A phenylalanine in a loop of the target, a GNAT family acetyltransferase from Lentzea, marks a site where nonpolar side chains lie among charged ones. A small designed binder meets this site mainly through two helices.

Target sequence: MIKRIDLSDDAVLDEVFTVQRLGYAVEAEIIGFDRIPGLLESRDDLRATQHEFLGYYDEEGLAGAIAFVRTESELDICRMFVHPRAHRRGIASQLIDAAGPAERTIVSTGTKNEPALRLYRKHGFVEIGTREVAPGVSITELVRENH

Starting binder: QDYFFIKGGYIYNREGKRFRLPPDFDPDSPDALEFRQEILEKLGFSPPEPYQSDRAYFDILYELYQLLKEAKQ

Here is the predicted structure of the unmutated complex.
């Protein structure tokens, strides 16, 4: 079940924080770089975020989440993570669909994160550039334009 | 050069805070990640503020890394 997440609730915040760190630990290992926002921020930083969060919940609790900022013409996917227990169940795809349409949707991921790149390409995203942020560590930016 | 500039062996933020660049620093060494984190902290960019996107954070990392590579040359 996908629903809006309210980070003002301490139990909700703690669960989101835990799943976020578990999900980004996998990405950090893939890209060889762990100084990324999903692993650097505190619980208080997460609570203070202005991102909108949608969570996928199953019988064991929070299985994944998407965070974004929406303007009238653009959707910026700021975070995307799935609990390691729930990988390969189509959860990330469902979360992308639940965030909804926009004239332009933007997302970034580590260039070496092949599973994420495949996921975004499958959803109509096109790579528009890469940037090296540390030796051997690059970030790929992708854009989807809906008709 | 949205966030930083280099002058006289120092890296500055837009508010004039500065960090001295050792003459022999190597932005590509394994130790450089700790060095860059120290610069970010000193110049007021760590941890990311609320309301900053992950993209804004990587913009800052990108600019810093490019400037440090240019300064080494």
């Amino acid at each position: 079940m996908i629903k809006r997440i309210d980070l003002s609730d301490d139990a909700v915040l703690d669960e989101v924080f835990t799943v976020q760190r578990l999900g980004y630990a996998v990405e950090a290992e893939i890209i060889g770089f762990d100084r990324i926002p999903g692993l650097l921020e505190s619980r208080d930083d997460l609570r203070a975020t202005q991102h909108e969060f949608l969570g996928y919940y199953d019988e064991e609790g929070l299985a994944g989440a998407i965070a974004f900022v929406r303007t009238e013409s653009e959707l910026d996917i700021c975070r995307m993570f799935v609990h390691p227990r729930a990988h390969r169940r189509g959860i990330a795809s469902q979360l992308i669909d639940a965030a909804g349409p926009a004239e332009r949707t933007i997302v970034s991921t580590g260039t070496k994160n092949e599973p994420a790149l495949r996921l975004y390409r499958k959803h109509g995203f096109v790579e528009i550039g890469t940037r090296e942020v540390a030796p051997g560590v690059s970030i790929t930016e992708l854009v989807r334009e809906n008709h | 050069q949205d966030y930083f500039f280099i002058k006289g062996g120092y890296i500055y933020n837009r508010e004039g805070k500065r960090f001295r660049l050792p003459p022999d620093f190597d932005p590509d060494s394994p130790d450089a990640l700790e060095f860059r984190q120290e610069i970010l902290e000193k110049l007021g960019f760590s941890p990311p503020e609320p309301y900053q996107s992950d993209r804004a954070y990587f913009d800052i990392l990108y600019e810093l890394y490019q400037l440090l590579k240019e300064a080494k040359q």

Every structure and binding outcome here comes from computation, and nothing has been measured. Each step changes the binder and is compared with the parent sequence, meaning the best design so far.

## Step 1

Q: Is changing glutamine 37 to serine and tyrosine 65 to serine worth pursuing for binding?

A: No, predicted binding is far worse, and the parent sequence stays. In the parent's second helix, Tyr65 lies across the target's Glu132, Val133, Ala134 and Pro135, while Gln37 in the first helix only grazes target Arg35. The variant has no reliable pose. Losing the broad ring is the likelier cause, though neither change is tested alone.

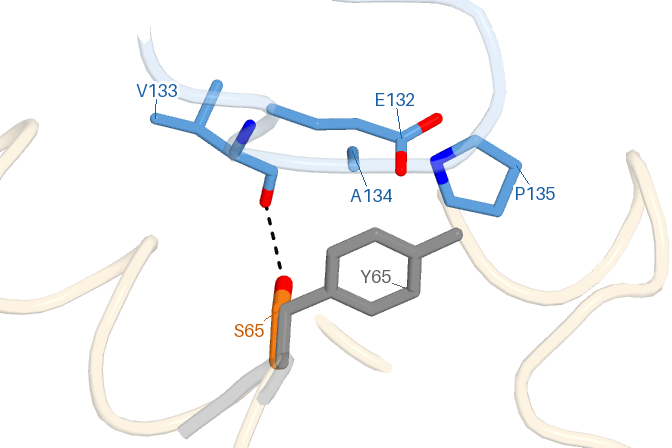
Tyrosine 65 to serine beside target Glu132 through Pro135, with the old side chain gray, the new one orange and target residues blue. The close-ups each come from a single predicted structure, whose polar contacts are dashed; the text counts only contacts that most of the models share.

## Step 2

Q: How does binding shift, if at all, with aspartate 28 to histidine, glutamate 34 to lysine and aspartate 59 to asparagine?

A: It is predicted to shift downward, so the changes are dropped. Asp59's salt bridge with target Arg131 becomes a hydrogen bond, plausibly weaker because asparagine is uncharged. Loop position 28 loosens against target Pro135, and Lys34 loses glutamate's faint touch on target Arg35. Elsewhere, the binder gains contacts with target Leu40 and His51 but loses packing on Ala48 and Arg79.

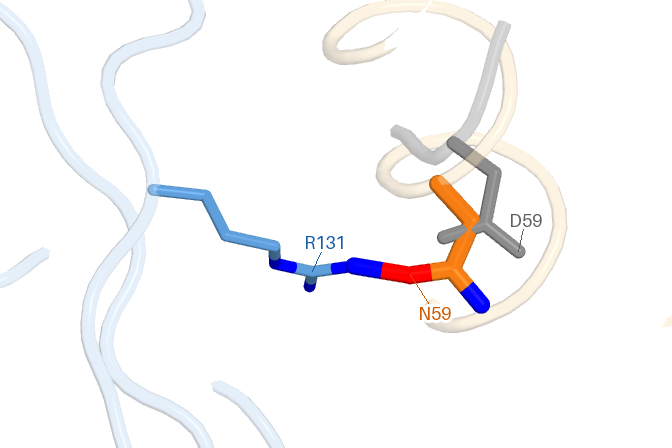
Aspartate 59 to asparagine beside target Arg131.

## Step 3

Q: How do aspartate 28 to glycine, aspartate 59 to glutamine and tyrosine 65 to arginine affect binding?

A: They erode predicted binding severely and are discarded. Glycine has no side chain to rest on target Pro135, glutamine has no charge for target Arg131, and arginine replaces a flat ring with a flexible, charged chain. Any of these could explain why the binder finds no dependable placement.

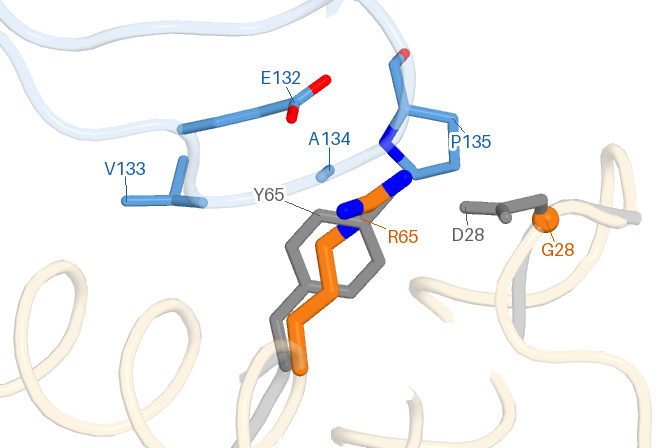
Tyrosine 65 to arginine and aspartate 28 to glycine, overlaid on the parent's pose near target Glu132 through Pro135.

## Step 4

Q: What is the expected effect of phenylalanine 58 to tryptophan and tyrosine 65 to leucine?

A: They are expected to diminish binding greatly, and the parent sequence stands. Phe58, in the second helix, nestles against the target's Ile36, Pro37 and Ile139. Tryptophan may be too bulky there, while leucine may cover too little of Tyr65's patch. The variant's position is too uncertain to tell.

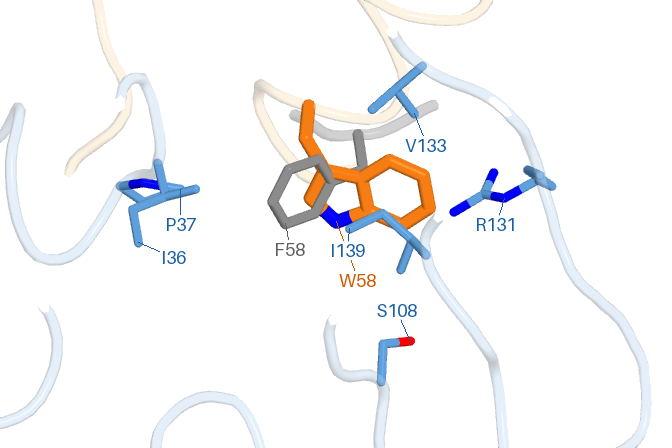
Phenylalanine 58 to tryptophan, overlaid on the parent's pose near target Ile36, Pro37 and Ile139.

## Step 5

Q: Is a variant with aspartate 28 to glycine and tyrosine 51 to leucine worth pursuing?

A: No, it is predicted to bind worse and is set aside. Both changes lie in loops. Gly28 only brushes target Pro135, Leu51 fails to keep tyrosine's packing on target Gln50, and the binder's Pro50 leaves target Ala48. The complex still forms in the model, suggesting that these contacts help but are dispensable.

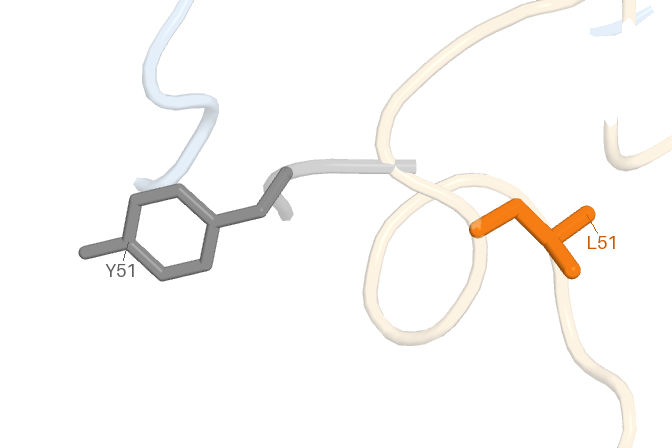
Tyrosine 51 to leucine, with the old binder overlaid on the new pose and no target residue near enough to draw.

## Step 6

Q: Which way, if any, does binding move with tyrosine 51 to glutamine, aspartate 59 to glutamate and tyrosine 62 to arginine?

A: It moves far downward in the prediction, so nothing is kept. In the parent, Tyr51 rests on target Gln50, while Asp59 and Tyr62 both engage target Arg131. Glutamate keeps the charge but reaches farther, and Arg62 could repel the arginine that tyrosine lies against. No credible pose emerges to test either idea.

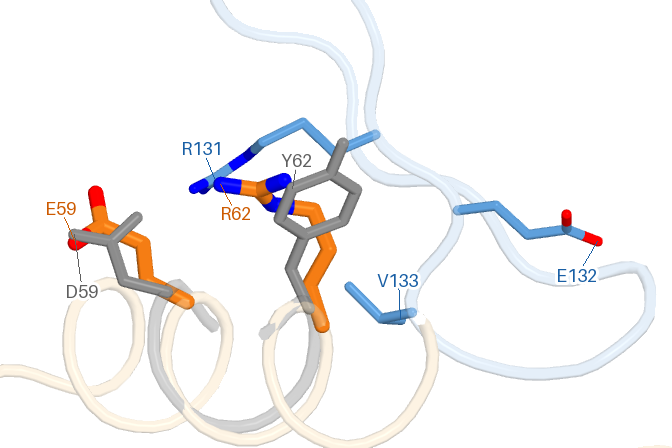
Tyrosine 62 to arginine and aspartate 59 to glutamate, overlaid on the parent's pose near target Arg131.

## Step 7

Q: What do aspartate 59 to proline, leucine 61 to tryptophan and glutamine 66 to tryptophan do to binding?

A: They sharply erode modelled binding and are rejected. All lie in the second helix, which proline could distort while also removing the salt bridge to target Arg131. Tryptophan may overcrowd Leu61's place against target Phe33 and Val133, whereas Gln66 hardly reaches target Glu132. The variant cannot be placed reliably.

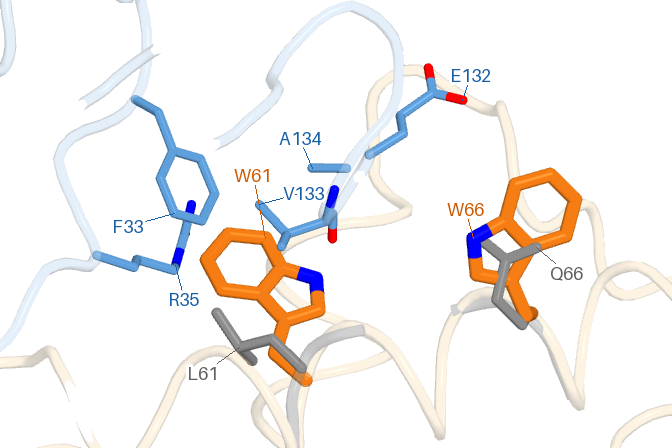
Glutamine 66 to tryptophan and leucine 61 to tryptophan, overlaid on the parent's pose near target Phe33, Glu132 and Val133.

## Step 8

Q: What should we expect from phenylalanine 58 to glutamine and aspartate 59 to tyrosine?

A: Expect greatly diminished binding, which leaves the parent sequence in place. Polar glutamine seems a poor match for the nonpolar Ile36, Pro37 and Ile139 of the target, and tyrosine cannot form a salt bridge with its Arg131. No settled pose results.

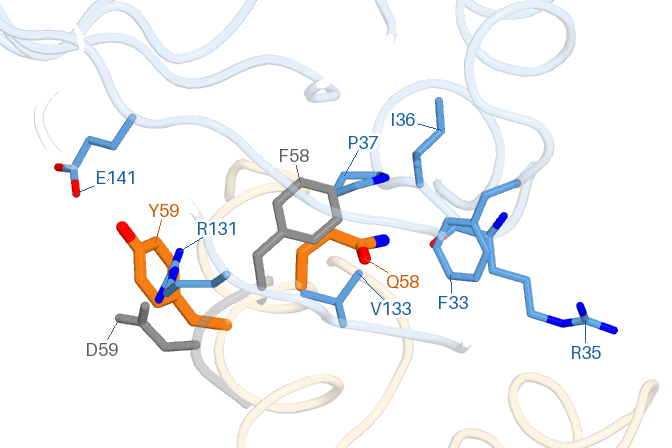
Aspartate 59 to tyrosine and phenylalanine 58 to glutamine, overlaid on the parent's pose near target Ile36, Pro37 and Arg131.

## Step 9

Q: Are leucine 33 to aspartate, tyrosine 57 to glutamate and aspartate 59 to glutamine worth pursuing?

A: No, computed binding is much worse, and they are dropped. The binder's Leu33 packs against the target's Phe33. Tyr57 hydrogen-bonds to the backbone of target Arg35 and leans on target Pro37 and Leu40. Placing charges against these nonpolar side chains, while removing the one facing target Arg131, plausibly explains the lack of a stable pose.

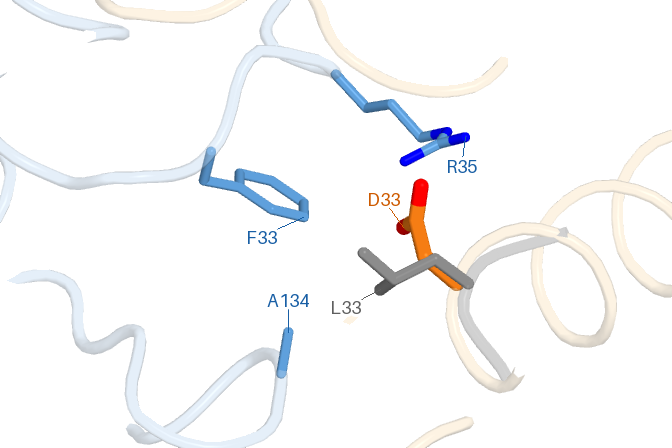
Leucine 33 to aspartate, overlaid on the parent's pose near target Phe33, Arg35 and Ala134.

## Step 10

Q: How does binding shift, if at all, with aspartate 28 to glutamate, leucine 33 to isoleucine and phenylalanine 58 to tyrosine?

A: It is predicted to shift upward, and this variant becomes the parent sequence. Tyr58 retains the ring's packing on target Ile36, Pro37 and Ile139. Position 33 moves from target Phe33 to Arg35, Glu28 only skims target Pro135, and Tyr57 loses its backbone hydrogen bond. These contacts do not explain the gain, and no single change can claim it.

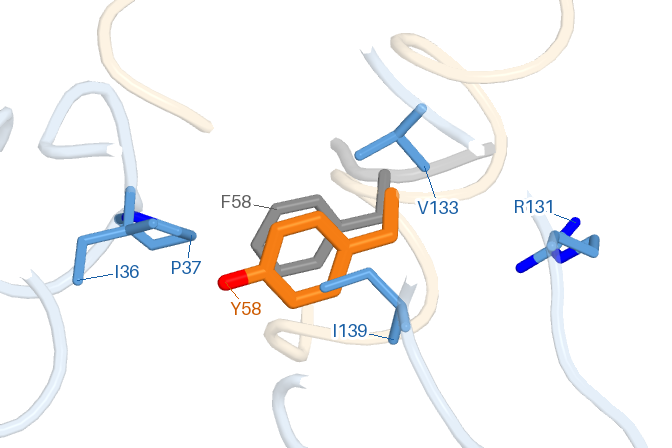
Phenylalanine 58 to tyrosine among target Ile36, Pro37, Val133 and Ile139.

## Step 11

Q: How do arginine 36 to methionine and glutamine 37 to methionine affect binding?

A: They boost predicted binding, and both are carried forward. In the first helix, Met36 packs on target Ala134 and Met37 on target Arg35, as their predecessors do. The binder's Ala32 gains target Pro135 and its Ile33 gains target Phe33 and Ala134, though Tyr58 leaves target Ile36. The less polar helix face may sit more snugly here, and removing arginine may ease repulsion from the target's arginines.

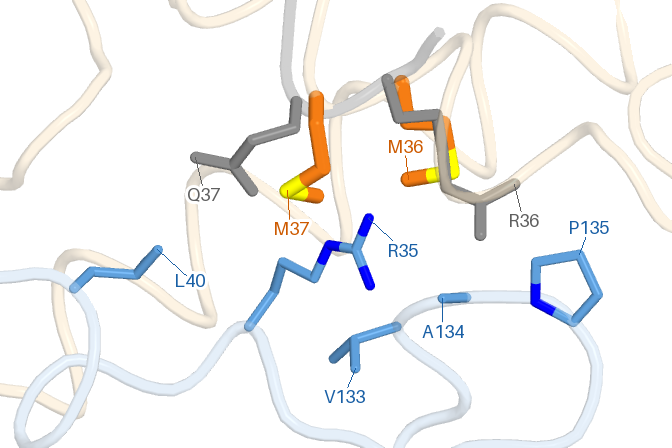
Arginine 36 to methionine and glutamine 37 to methionine near target Arg35, Ala134 and Pro135.

## Step 12

Q: What is the expected effect of isoleucine 33 to methionine, tyrosine 58 to glutamate and tyrosine 65 to methionine?

A: They are expected to diminish binding steeply and are discarded. Tyr58 now lies on target Pro37, Val133 and Ile139, an unlikely home for a charge. Flexible methionines may also fail to reproduce Ile33's fit on target Phe33 and Tyr65's cover of target Glu132 through Pro135. The variant's placement is unresolved.

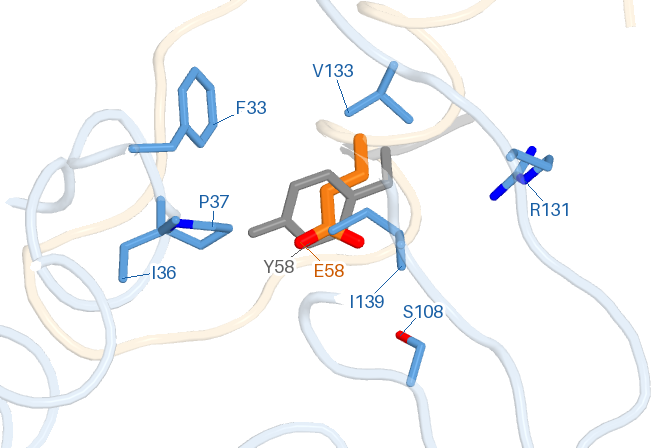
Tyrosine 58 to glutamate, overlaid on the parent's pose near target Pro37, Val133 and Ile139.

## Step 13

Q: Is the variant with tyrosine 58 to phenylalanine and leucine 61 to valine worth pursuing?

A: No, it is predicted to bind far worse, so the parent sequence holds. Shorter valine may not span target Phe33 and Val133 as leucine does. Phenylalanine at 58 packs on the target in the starting design, which casts suspicion on valine, but the hydroxyl could matter in this parent. There is no trustworthy pose to decide between them.

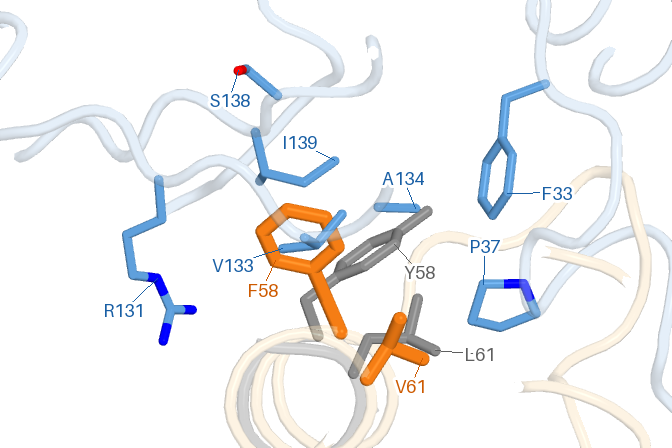
Tyrosine 58 to phenylalanine and leucine 61 to valine, overlaid on the parent's pose near target Phe33, Val133 and Ile139.

## Step 14

Q: Does binding shift with alanine 32 to glycine, proline 50 to aspartate and tyrosine 65 to lysine?

A: It shifts far downward in the model, and the changes are dropped. Ala32 and Tyr65 both rest on target Pro135, and their replacements remove a methyl group and a ring. Loop residue Pro50 packs on target Ala48, with a backbone hydrogen bond to target Thr49, and aspartate may loosen that loop. No definite pose is found.

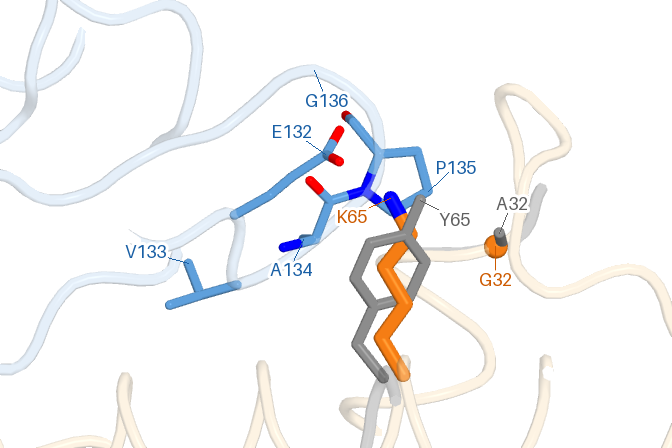
Tyrosine 65 to lysine and alanine 32 to glycine, overlaid on the parent's pose near target Glu132 through Pro135.

## Step 15

Q: How do alanine 32 to arginine, isoleucine 33 to valine and glutamate 34 to tyrosine affect binding?

A: They erode predicted binding heavily, and none is kept. Arginine may crowd target Pro135, valine offers less surface to target Phe33 and Ala134, and tyrosine forfeits the salt bridge Glu34 now makes with target Arg35. Without a reliable pose, these remain inferences.

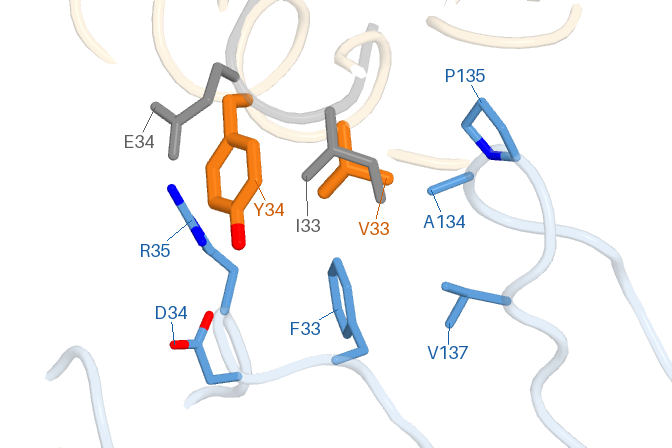
Isoleucine 33 to valine and glutamate 34 to tyrosine, overlaid on the parent's pose near target Phe33, Arg35 and Ala134.

## Step 16

Q: What is expected of glutamate 34 to glutamine, arginine 55 to methionine and tyrosine 58 to phenylalanine?

A: Binding is expected to diminish greatly, and the parent sequence remains. The changes remove the charges that pair Glu34 with target Arg35 and Arg55 with target Asp76, perhaps explaining the uncertain placement. Tyr58 also loses its hydroxyl, so the effects cannot be separated.

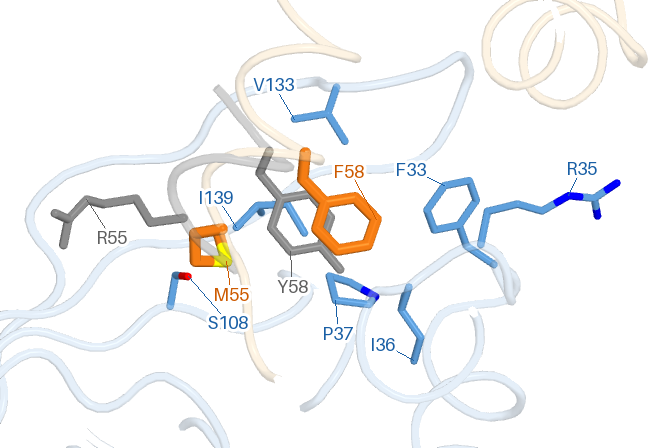
Tyrosine 58 to phenylalanine and arginine 55 to methionine, overlaid on the parent's pose near target Pro37, Val133 and Ile139.

## Step 17

Q: Are serine 53 to alanine and aspartate 59 to glutamine worth pursuing?

A: No, modelled binding is far worse, and both are rejected. Ser53 scarcely touches target Asp76, so the lost salt bridge to target Arg131 is a natural suspect. Yet this variant has no dependable pose, whereas uncharged asparagine retains one in step 2. Glutamine's length may matter, or Ser53 may stabilize the start of the second helix.

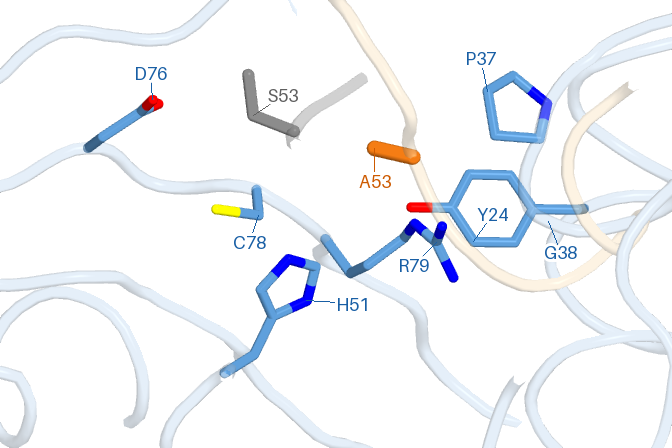
Serine 53 to alanine, overlaid on the parent's pose near target Asp76, Cys78 and Arg79.

## Step 18

Q: How does binding shift, if at all, with arginine 20 to glutamate and proline 48 to glycine?

A: It is predicted to shift upward, and both changes are kept. Position 20, on a strand, has no lasting target contact before or after. In the loop, Pro48 packs on target Pro37, whereas Gly48 only grazes target Glu41 and Asp45. The contacts do not account for the gain, though altered charge or loop flexibility might.

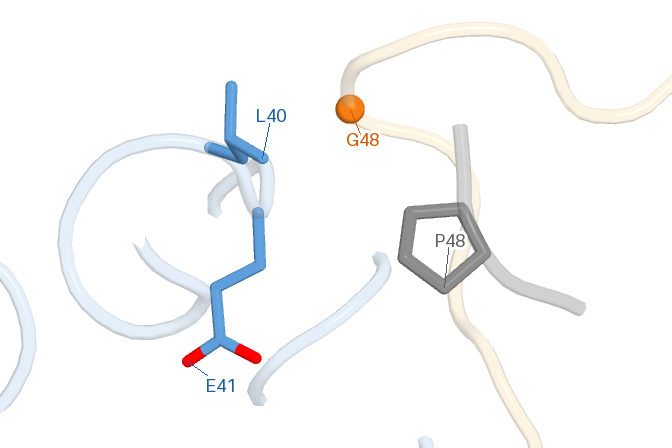
Proline 48 to glycine near target Leu40 and Glu41, with the old binder overlaid on the new pose.

## What the target wants

The best design combines the changes from steps 10, 11 and 18. Its modelled interface is confident, and its predicted binding is far better than the starting binder's.

Final binder: QDYFFIKGGYIYNREGKRFELPPDFDPESPDAIEFMMEILEKLGFSPGEPYQSDRAYYDILYELYQLLKEAKQ

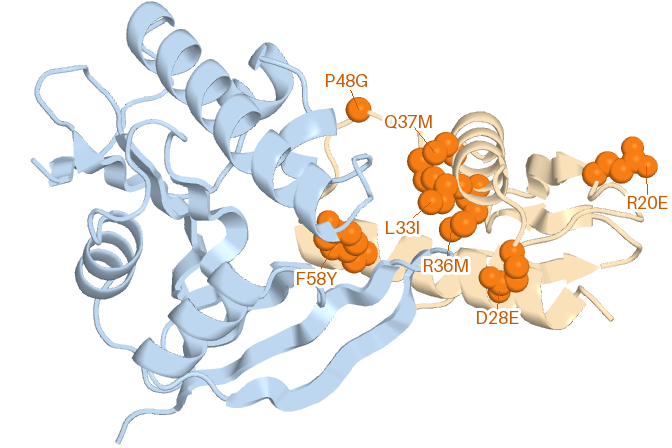
The final complex, with the target pale blue, the binder pale orange and side chains that differ from the start as orange spheres.

The predictions favor a nonpolar core led by the binder's second helix: Tyr57 on target Pro37 and Leu40, Tyr58 on target Pro37, Val133 and Ile139, Leu61 on target Phe33 and Val133, and Tyr65 across target Glu132 through Pro135. The first helix adds small Ala32, branched Ile33 and methionines at 36 and 37, facing the target's Phe33, Arg35, Ala134 and Pro135.

Around this core, they favor complementary charges. The binder's Glu34, Asp54 and Asp59 pair with target Arg35, Arg79 and Arg131 respectively, Tyr62 rests on that same Arg131, and the binder's Arg55 meets target Asp76 and Glu141.

Because changes always come in groups, the warnings apply to combinations. The predictions disfavor every tested variant that replaces Tyr65 or Asp59, resizes Leu61, puts tryptophan, glutamine or glutamate at 58, or removes the charge at 34 or 55.